Interviewer: The target is a thioredoxin domain-containing protein from unclassified Planctomycetota, possibly a single domain of it: MQIEISASWLKVQAALALDNPVDKARASGKPTLVELGASGCIPCDMMQPILEALRKKYGEKINIIFVHVGQEQILGARYGIQAIPVQIFFDKNGKEFFRHVGFFPQEEVEKKLSEMGVK

The starting minibinder is: SLAAKRRLLRARVRLYRKVVSAMIRIFKKVGNKKAKKLVKKLKKFAKKFKAVKSEKDLEKAIKEFRKTNYEGNKVVNEVKEEQAAEKRKARAQ

Here is the predicted structure of the unmutated complex.
């Protein structure tokens, strides 16, 4: 039954979400920046070079994770994502510090990282 | 400890093997052209996850697997849309 297929698929996605990179990063003792988005979303695509530049600049000081909400449906729902992209900032203890919806310029991202104590 | 790290790796591998097995069963039921292609890819992942011996190999396999999971989401959504269209057609009769 096709209705059973949808329910079975959600169970698979829930099981897959038990081993997700965001939980691992939040438990790492390092600040974490998560972008939840998708490919083909214009502001999401504009964020990709910014995320790469941040990876180069901050290196091992922070975790930078991109979550594709089509690939990780449960994570999108878990974080209450209603529009994409969303940037969520977690401190070194794994607590949410700040979130932003939409395109977020690199300078503003760096300002929030500084406010979190990342130098 | 090394023993704890190895136990965690095995548990993660077991999870992905169970997930892949369930996905194969789902797409065998769907049975359309795209689902049959997915079953072929998923059988390759079943072998890949079974052969994983390190956390590095596992992370690489997971990264590739996520793309196939996204393809799976699209196929499931297409089936849902086809069901919705069939229900509308049936009600119009």
């Amino acid at each position: 039954m096709q209705i059973e297929i949808s329910a079975s698929w959600l169970k698979v996605q829930a099981a897959l979400a038990l081993d997700n990179p965001v939980d691992k990063a939040r438990a790492s003792g390092k600040p974490t920046l998560v972008e939840l988005g998708a490919s083909g979303c214009i502001p999401c695509d504009m964020m990709q070079p910014i995320l790469e530049a941040l990876r180069k600049k901050y290196g091992e000081k922070i975790n930078i994770i991109f979550v594709h909400v089509g690939q990780e449906q449960i994570l999108g729902a878990r974080y209450g994502i209603q529009a994409i992209p969303v940037q969520i900032f977690f401190d070194k203890n794994g607590k949410e510090f700040f979130r932003h919806v939409g395109f977020f310029p690199q300078e503003e991202v760096e300002k929030k990282l500084s406010e979190m104590g990342v130098k | 400890s090394l023993a704890a790290k190895r136990r965690l790796l095995r548990a993660r591998v077991r999870l992905y093997r169970k997930v892949v097995s369930a996905m194969i069963r789902i797409f065998k039921k769907v049975g359309n052209k795209k689902a049959k292609k997915l079953v072929k890819k998923l059988k390759k992942f079943a072998k890949k996850f079974k052969a994983v011996k390190s956390e590095k190999d596992l992370e690489k396999a997971i990264k590739e697997f996520r793309k196939t999971n996204y393809e799976g989401n699209k196929v499931v959504n297409e089936v849902k849309e086809e069901q919705a269209a069939e229900k509308r057609k049936a009600r119009a009769q």

Designer: The structures are models, so every effect on binding is computed rather than measured.

Interviewer: Would N73S make the binder better?

Designer: Probably not; it looks unchanged. Asn73, on the binder's third helix, hydrogen-bonds to the target's Trp9 and the backbone of Gly70. Serine still bonds to Trp9 and lies against it, but no longer reaches Gly70 or the target's Gln73. Those loop contacts seem dispensable, and the starting design remains our template.

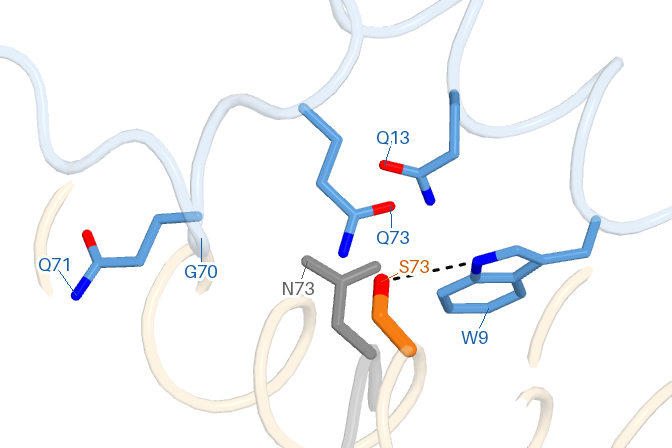
N73S near the target's Trp9, Gly70 and Gln73, with the old side chain gray, the new one orange and target residues blue. Dashes in these pictures mark polar contacts in a single prediction; the discussion ignores those that don't recur across predictions.

Interviewer: Does Q83S make it bind the target better?

Designer: No, predicted binding stays about the same. Farther along that helix, glutamine and serine both touch the target's Gln2, so the longer side chain apparently adds little. The binder's Val76 picks up the target's Ile5, but the template stays.

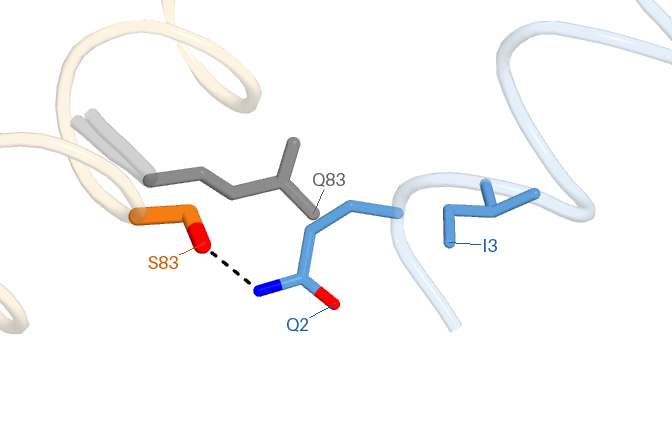
Q83S beside the target's Gln2 and Ile3.

Interviewer: True or false: V30A with E55D would outperform the template.

Designer: False, the two are predicted to tie. On the first helix, alanine nearly loses the contact Val30 makes with the target's Ile5, while the binder's Ile26 gains one, perhaps compensating. Neither acid at binder position 55 has a lasting partner. We keep neither substitution.

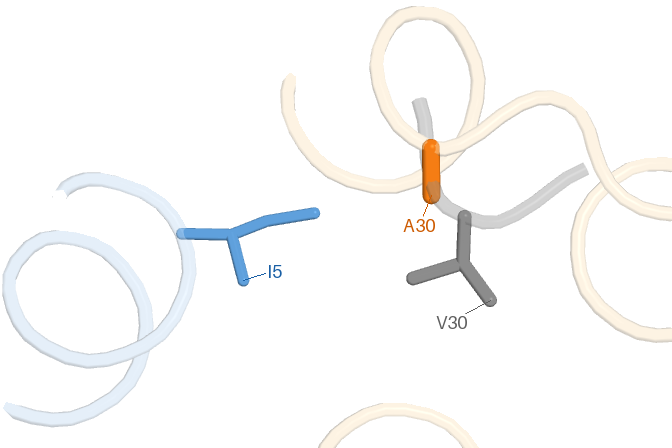
V30A beside the target's Ile5.

Interviewer: Will the target be bound less tightly after K29I and N73M?

Designer: No, equally tightly in the model. Isoleucine trades Lys29's salt bridge with the target's Glu4 for nonpolar contact with Met1 and Ile5. Methionine gives up Asn73's hydrogen bonds but rests against the target's Trp9, Gly70 and Gln71. The packing may offset the lost polar bonds, and the template is unchanged.

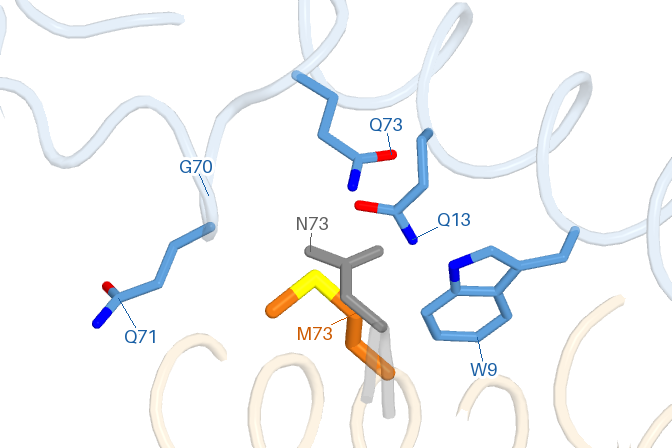
N73M near the target's Trp9, Gly70 and Gln71.

Interviewer: Would Y16F improve the binder?

Designer: Probably not; it looks level, so tyrosine stays. Tyr16, on the first helix, hydrogen-bonds to the side chain and backbone of the target's Asp19. Phenylalanine lacks the hydroxyl and loses that bonding, but its ring still covers the target's Leu16 and Asp19. The hydroxyl appears optional here.

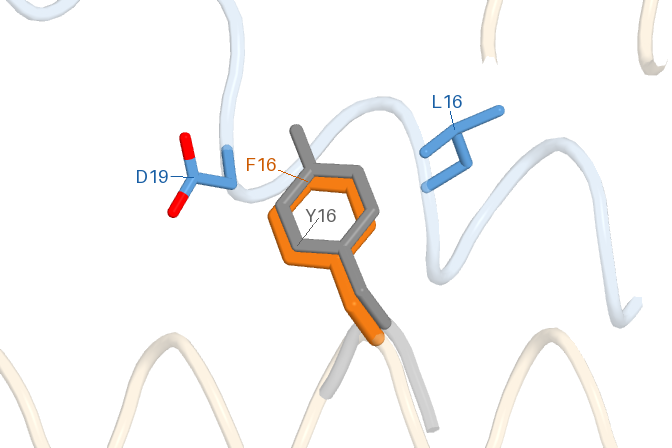
Y16F beside the target's Leu16 and Asp19.

Interviewer: Do A22Y and N69F together strengthen binding?

Designer: Yes, predicted binding goes up, and this becomes the template. Ala22, on the first helix, only grazes the target's Val12, whereas tyrosine spreads over Ser8, Lys11 and Val12. On the third helix, phenylalanine replaces Asn69's hydrogen bonds to the target's Gln13 and Gln71 with packing across Trp9, Val12, Gln13 and Leu16. Burying this largely nonpolar helix face plausibly explains the gain, though I can't divide the credit between the rings.

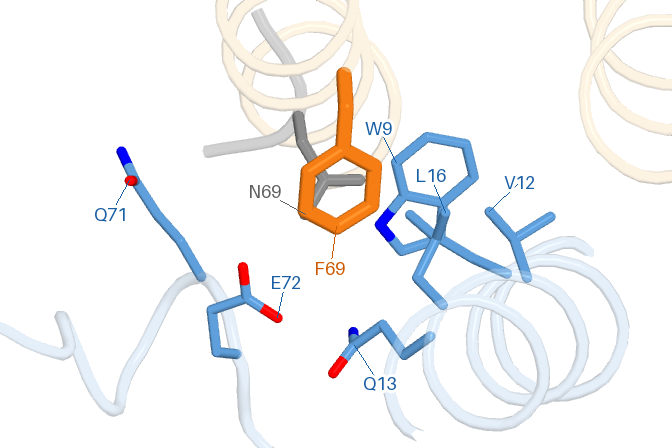
N69F against the target's Trp9, Val12, Gln13 and Leu16.

Interviewer: True or false: Y22S would outperform that template.

Designer: False, it is expected to underperform. Serine loses the target's Ser8 and Lys11 and scarcely reaches Val12, much like the original alanine. Since this is the only substitution, it suggests that the tyrosine's broad coverage matters in its own right. We keep Tyr22.

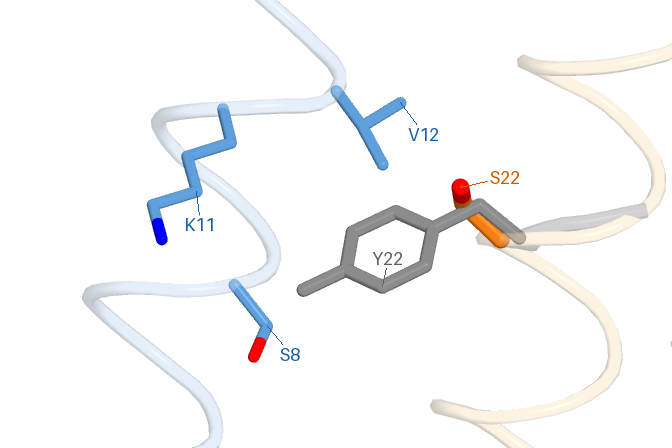
Y22S near the target's Ser8, Lys11 and Val12.

Interviewer: Will the target be held less tightly after Y70V?

Designer: No, more tightly, by prediction, so Val70 joins the template. On the third helix, Tyr70 leans on the target's Gln71 and hydrogen-bonds to Glu72. Valine keeps only the Gln71 contact. A smaller side chain may sit more easily beside this loop, but the contacts don't explain the improvement.

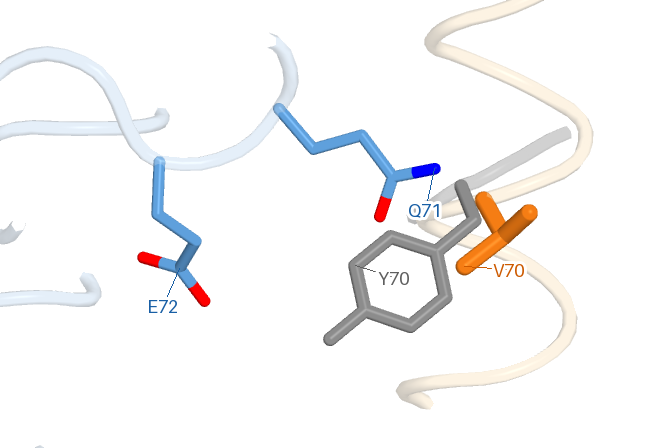
Y70V beside the target's Gln71 and Glu72.

Interviewer: Would Y16F combined with N73E make a better binder?

Designer: Probably not; it looks far worse, and we keep neither. Phenylalanine again loses the bond to the target's Asp19. Glutamate bonds to the target's Gln13 but gives up Asn73's bond to Trp9 and its contact with Gln71. Y16F was harmless earlier, as were serine and methionine at 73, so I suspect the cost of burying a charge beside Trp9. The pair doesn't isolate that, however.

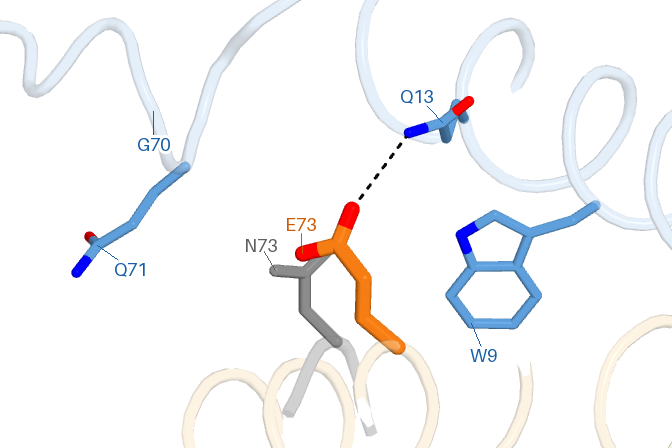
N73E near the target's Trp9, Gln13 and Gln71.

Interviewer: Does the binder grip better with F27I and Q83M?

Designer: No, predicted binding is much worse, so both are dropped. Isoleucine still touches the target's Trp9 from the first helix, but lacks Phe27's broad ring, and the binder's Asn73 stops packing there too. Methionine stays against the target's Gln2 but loses the backbone hydrogen bond Gln83 makes in this template. A poorer fit around Trp9 could be responsible, though either substitution may contribute.

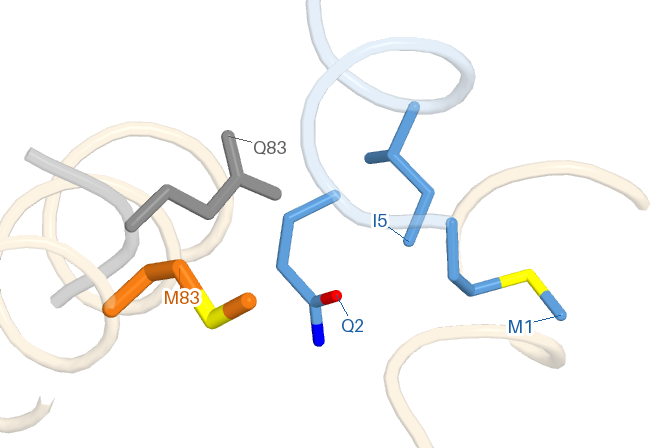
Q83M near the target's Met1, Gln2 and Ile5.

Interviewer: True or false: Y16F with V76I would beat the template.

Designer: False, the prediction is a tie, and the template stands. Phenylalanine keeps its packing on the target's Leu16 and Asp19 without the hydrogen bond. On the third helix, Val76 touches the target's Ile5 and Trp9, while the larger isoleucine touches only Trp9. Tolerating Y16F again adds to the suspicion that glutamate at 73 caused the earlier drop.

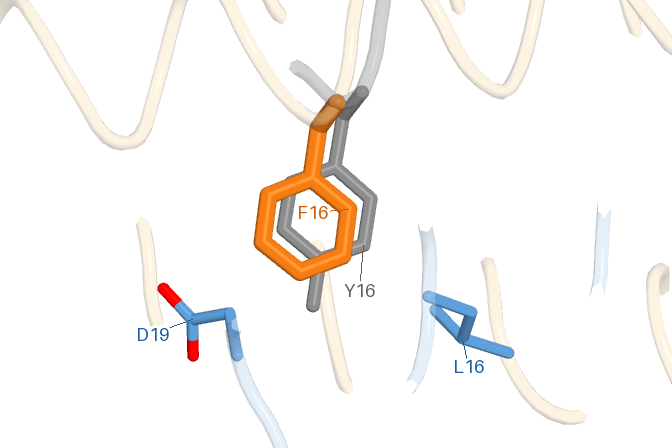
Y16F next to the target's Leu16 and Asp19.

Interviewer: Will binding be weaker after K43E?

Designer: No, it is predicted to be equally tight. Position 43 lies on the binder's second helix, where neither lysine nor glutamate makes steady contact with the target. That probably explains why reversing the charge matters so little. Lysine stays.

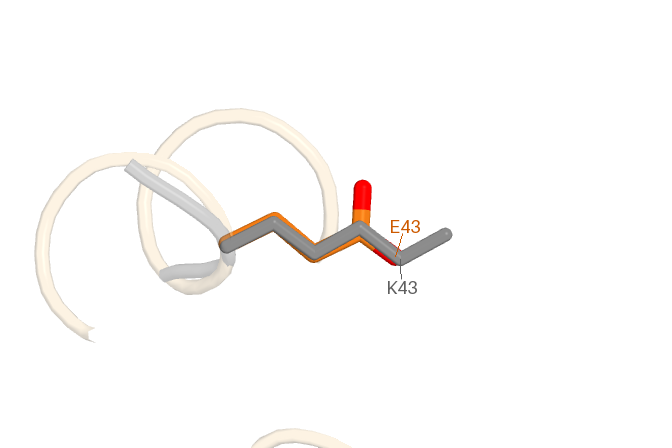
K43E, with no target residue close enough to be drawn.

Interviewer: Would Y22L and F69Q make the binder better?

Designer: Probably not; it looks much worse. Leucine keeps only the target's Val12 from the patch Tyr22 covers. Glutamine retains the target's Leu16 and bonds to Glu72, but lets go of Trp9, Val12 and Gln71. A new hydrogen bond seems poor compensation for losing both aromatic surfaces, so the rings remain.

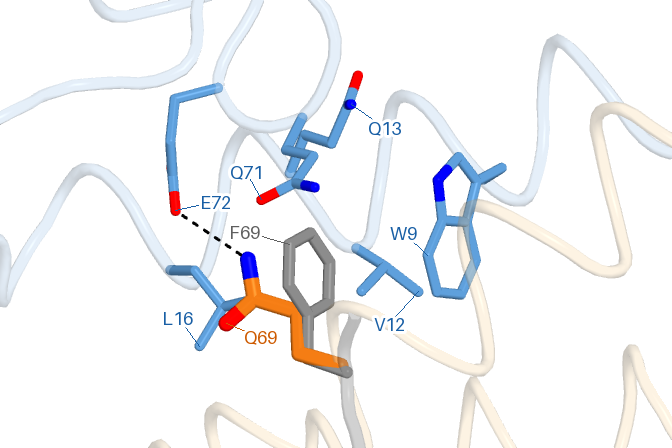
F69Q near the target's Trp9, Val12, Leu16 and Glu72.

Interviewer: Do F65S and V79E improve binding?

Designer: No, the prediction is far worse, and we discard both. In the template's third helix, Phe65 rests on the target's Leu16 and Val79 on Ile5. The variant has no reliably modelled binding position, so I can't describe new contacts. Polar replacements may suit those greasy partners badly, or may unsettle the binder's own fold.

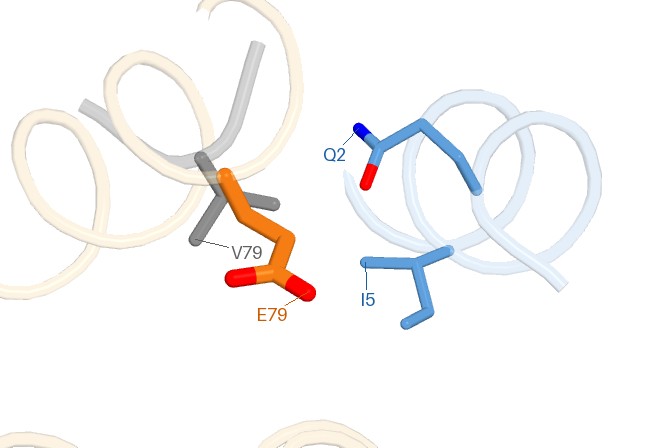
V79E with the target's Gln2 and Ile5.

Interviewer: True or false: R12K with F69N would outperform the template.

Designer: False, it is predicted to fall far short, and neither is kept. On the first helix, lysine preserves Arg12's salt bridge with the target's Asp19. Asparagine at 69 regains its bond to the target's Gln13 and still touches Trp9 and Leu16, but loses Val12 and Gln71. With the salt bridge intact, the missing ring is the likelier cause, although it isn't tested alone.

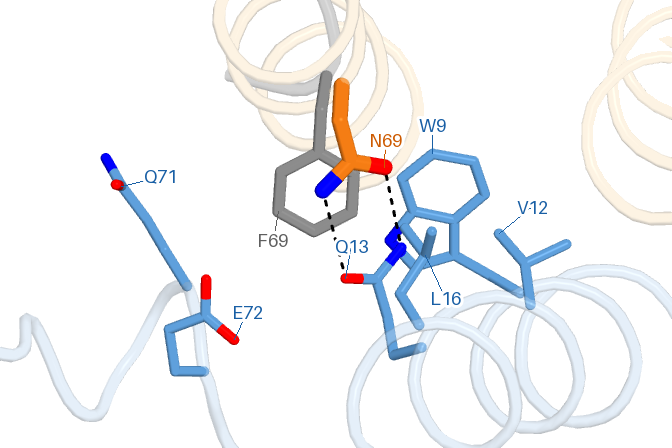
F69N near the target's Trp9, Val12, Gln13 and Leu16.

Interviewer: Will the target be bound less tightly after V19L and M23F?

Designer: Yes, far less tightly by prediction, so the template holds. On the first helix, Val19 meets the target's Leu16, and Met23 fits against Trp9 and Val12. With both enlarged, the model can't settle on how the binder sits. My inference is crowding, since leucine is longer than valine and phenylalanine is stiffer and wider than methionine.

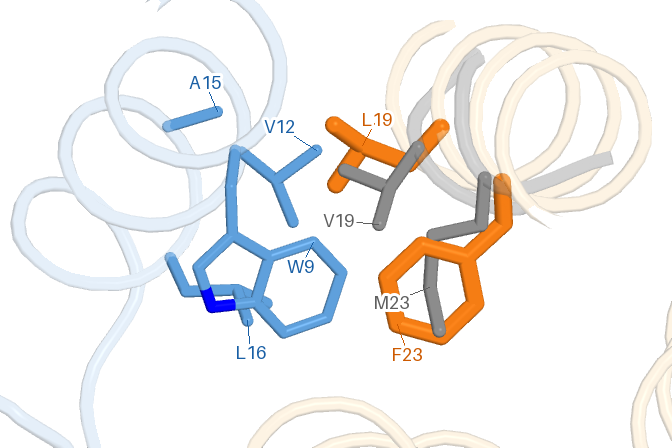
V19L and M23F with the target's Trp9, Val12, Ala15 and Leu16.

Interviewer: Would Y22K and R66Q make a better binder?

Designer: Probably not; it looks far worse, and both are set aside. Lysine reaches only the target's Val12, abandoning Ser8 and Lys11. On the third helix, neutral glutamine loses Arg66's salt bridge with the target's Glu72 and merely brushes that loop. Both losses could matter, and the result fits the pattern seen whenever Tyr22 is replaced.

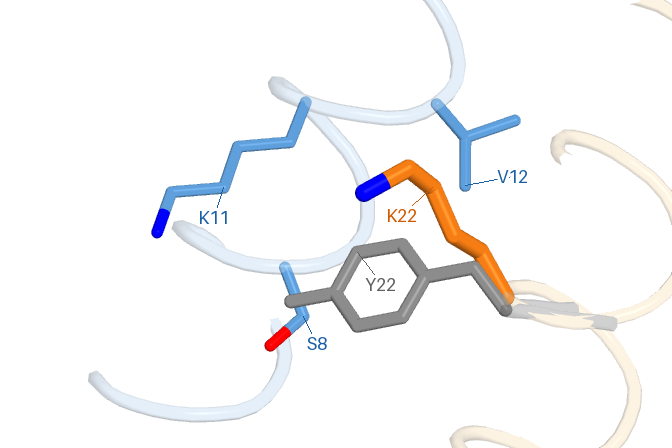
Y22K near the target's Ser8, Lys11 and Val12.

Interviewer: Does the binder do better with Y16R and I26L?

Designer: Yes, predicted binding goes up, and both enter the template. Arginine keeps Tyr16's contact with the target's Leu16, while forming a salt bridge with Asp19 and a hydrogen bond to its backbone. Also on the first helix, leucine at 26 stays on the target's Ser8 and shifts from Trp9 to Ile5. The binder's Glu55 gains a salt bridge with the target's Lys24 too. Better charge pairing is a plausible reason, but neither substitution is isolated.

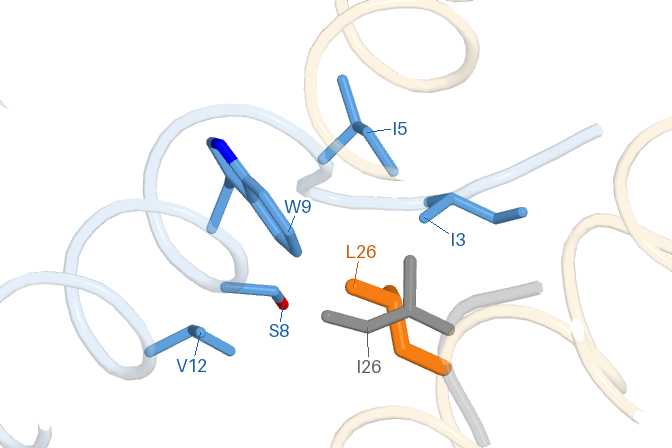
I26L near the target's Ile5, Ser8 and Trp9.

Interviewer: Which design comes out best overall?

Designer: That one, carrying Y16R, A22Y, I26L, N69F and Y70V. It is predicted to bind far better than the start, with a confidently modelled interface. Its sequence is: SLAAKRRLLRARVRLRRKVVSYMIRLFKKVGNKKAKKLVKKLKKFAKKFKAVKSEKDLEKAIKEFRKTFVEGNKVVNEVKEEQAAEKRKARAQ

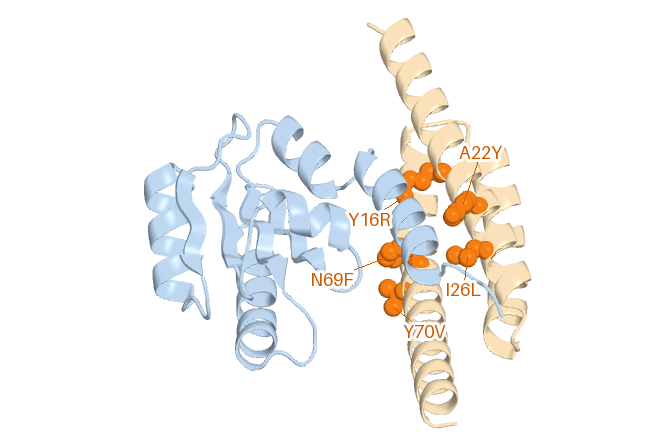
The whole final complex, with the target pale blue, the binder pale orange and side chains that differ from the start as orange spheres.

Interviewer: What does this target want from a binder?

Designer: The predictions favor broad nonpolar coverage of the target helix bearing Ile5, Trp9, Val12 and Leu16, supplied by the binder's first and third helices. Tyrosine at binder position 22 has the most direct support, and phenylalanine at 69 looks valuable, though it only ever changes alongside another residue. Around them, the best design has Val19, Met23, Leu26, Phe27, Val76 and Val79.

At the edges, the models favor complementary charges: the binder's Arg12 and Arg16 for the target's Asp19, Arg66 for Glu72, and Glu55 and Glu59 for Lys24. Valine is preferred over tyrosine at binder position 70, while 73 accepts neutral side chains in the starting design.

They argue against replacing the rings at 22 and 69, and against enlarging 19 and 23 together. More tentatively, since the evidence comes from paired substitutions, they favor keeping Phe27 and Phe65 and avoiding acids at 73 and 79. Extra hydrogen bonds are not predicted to make up for lost packing on the target's nonpolar face.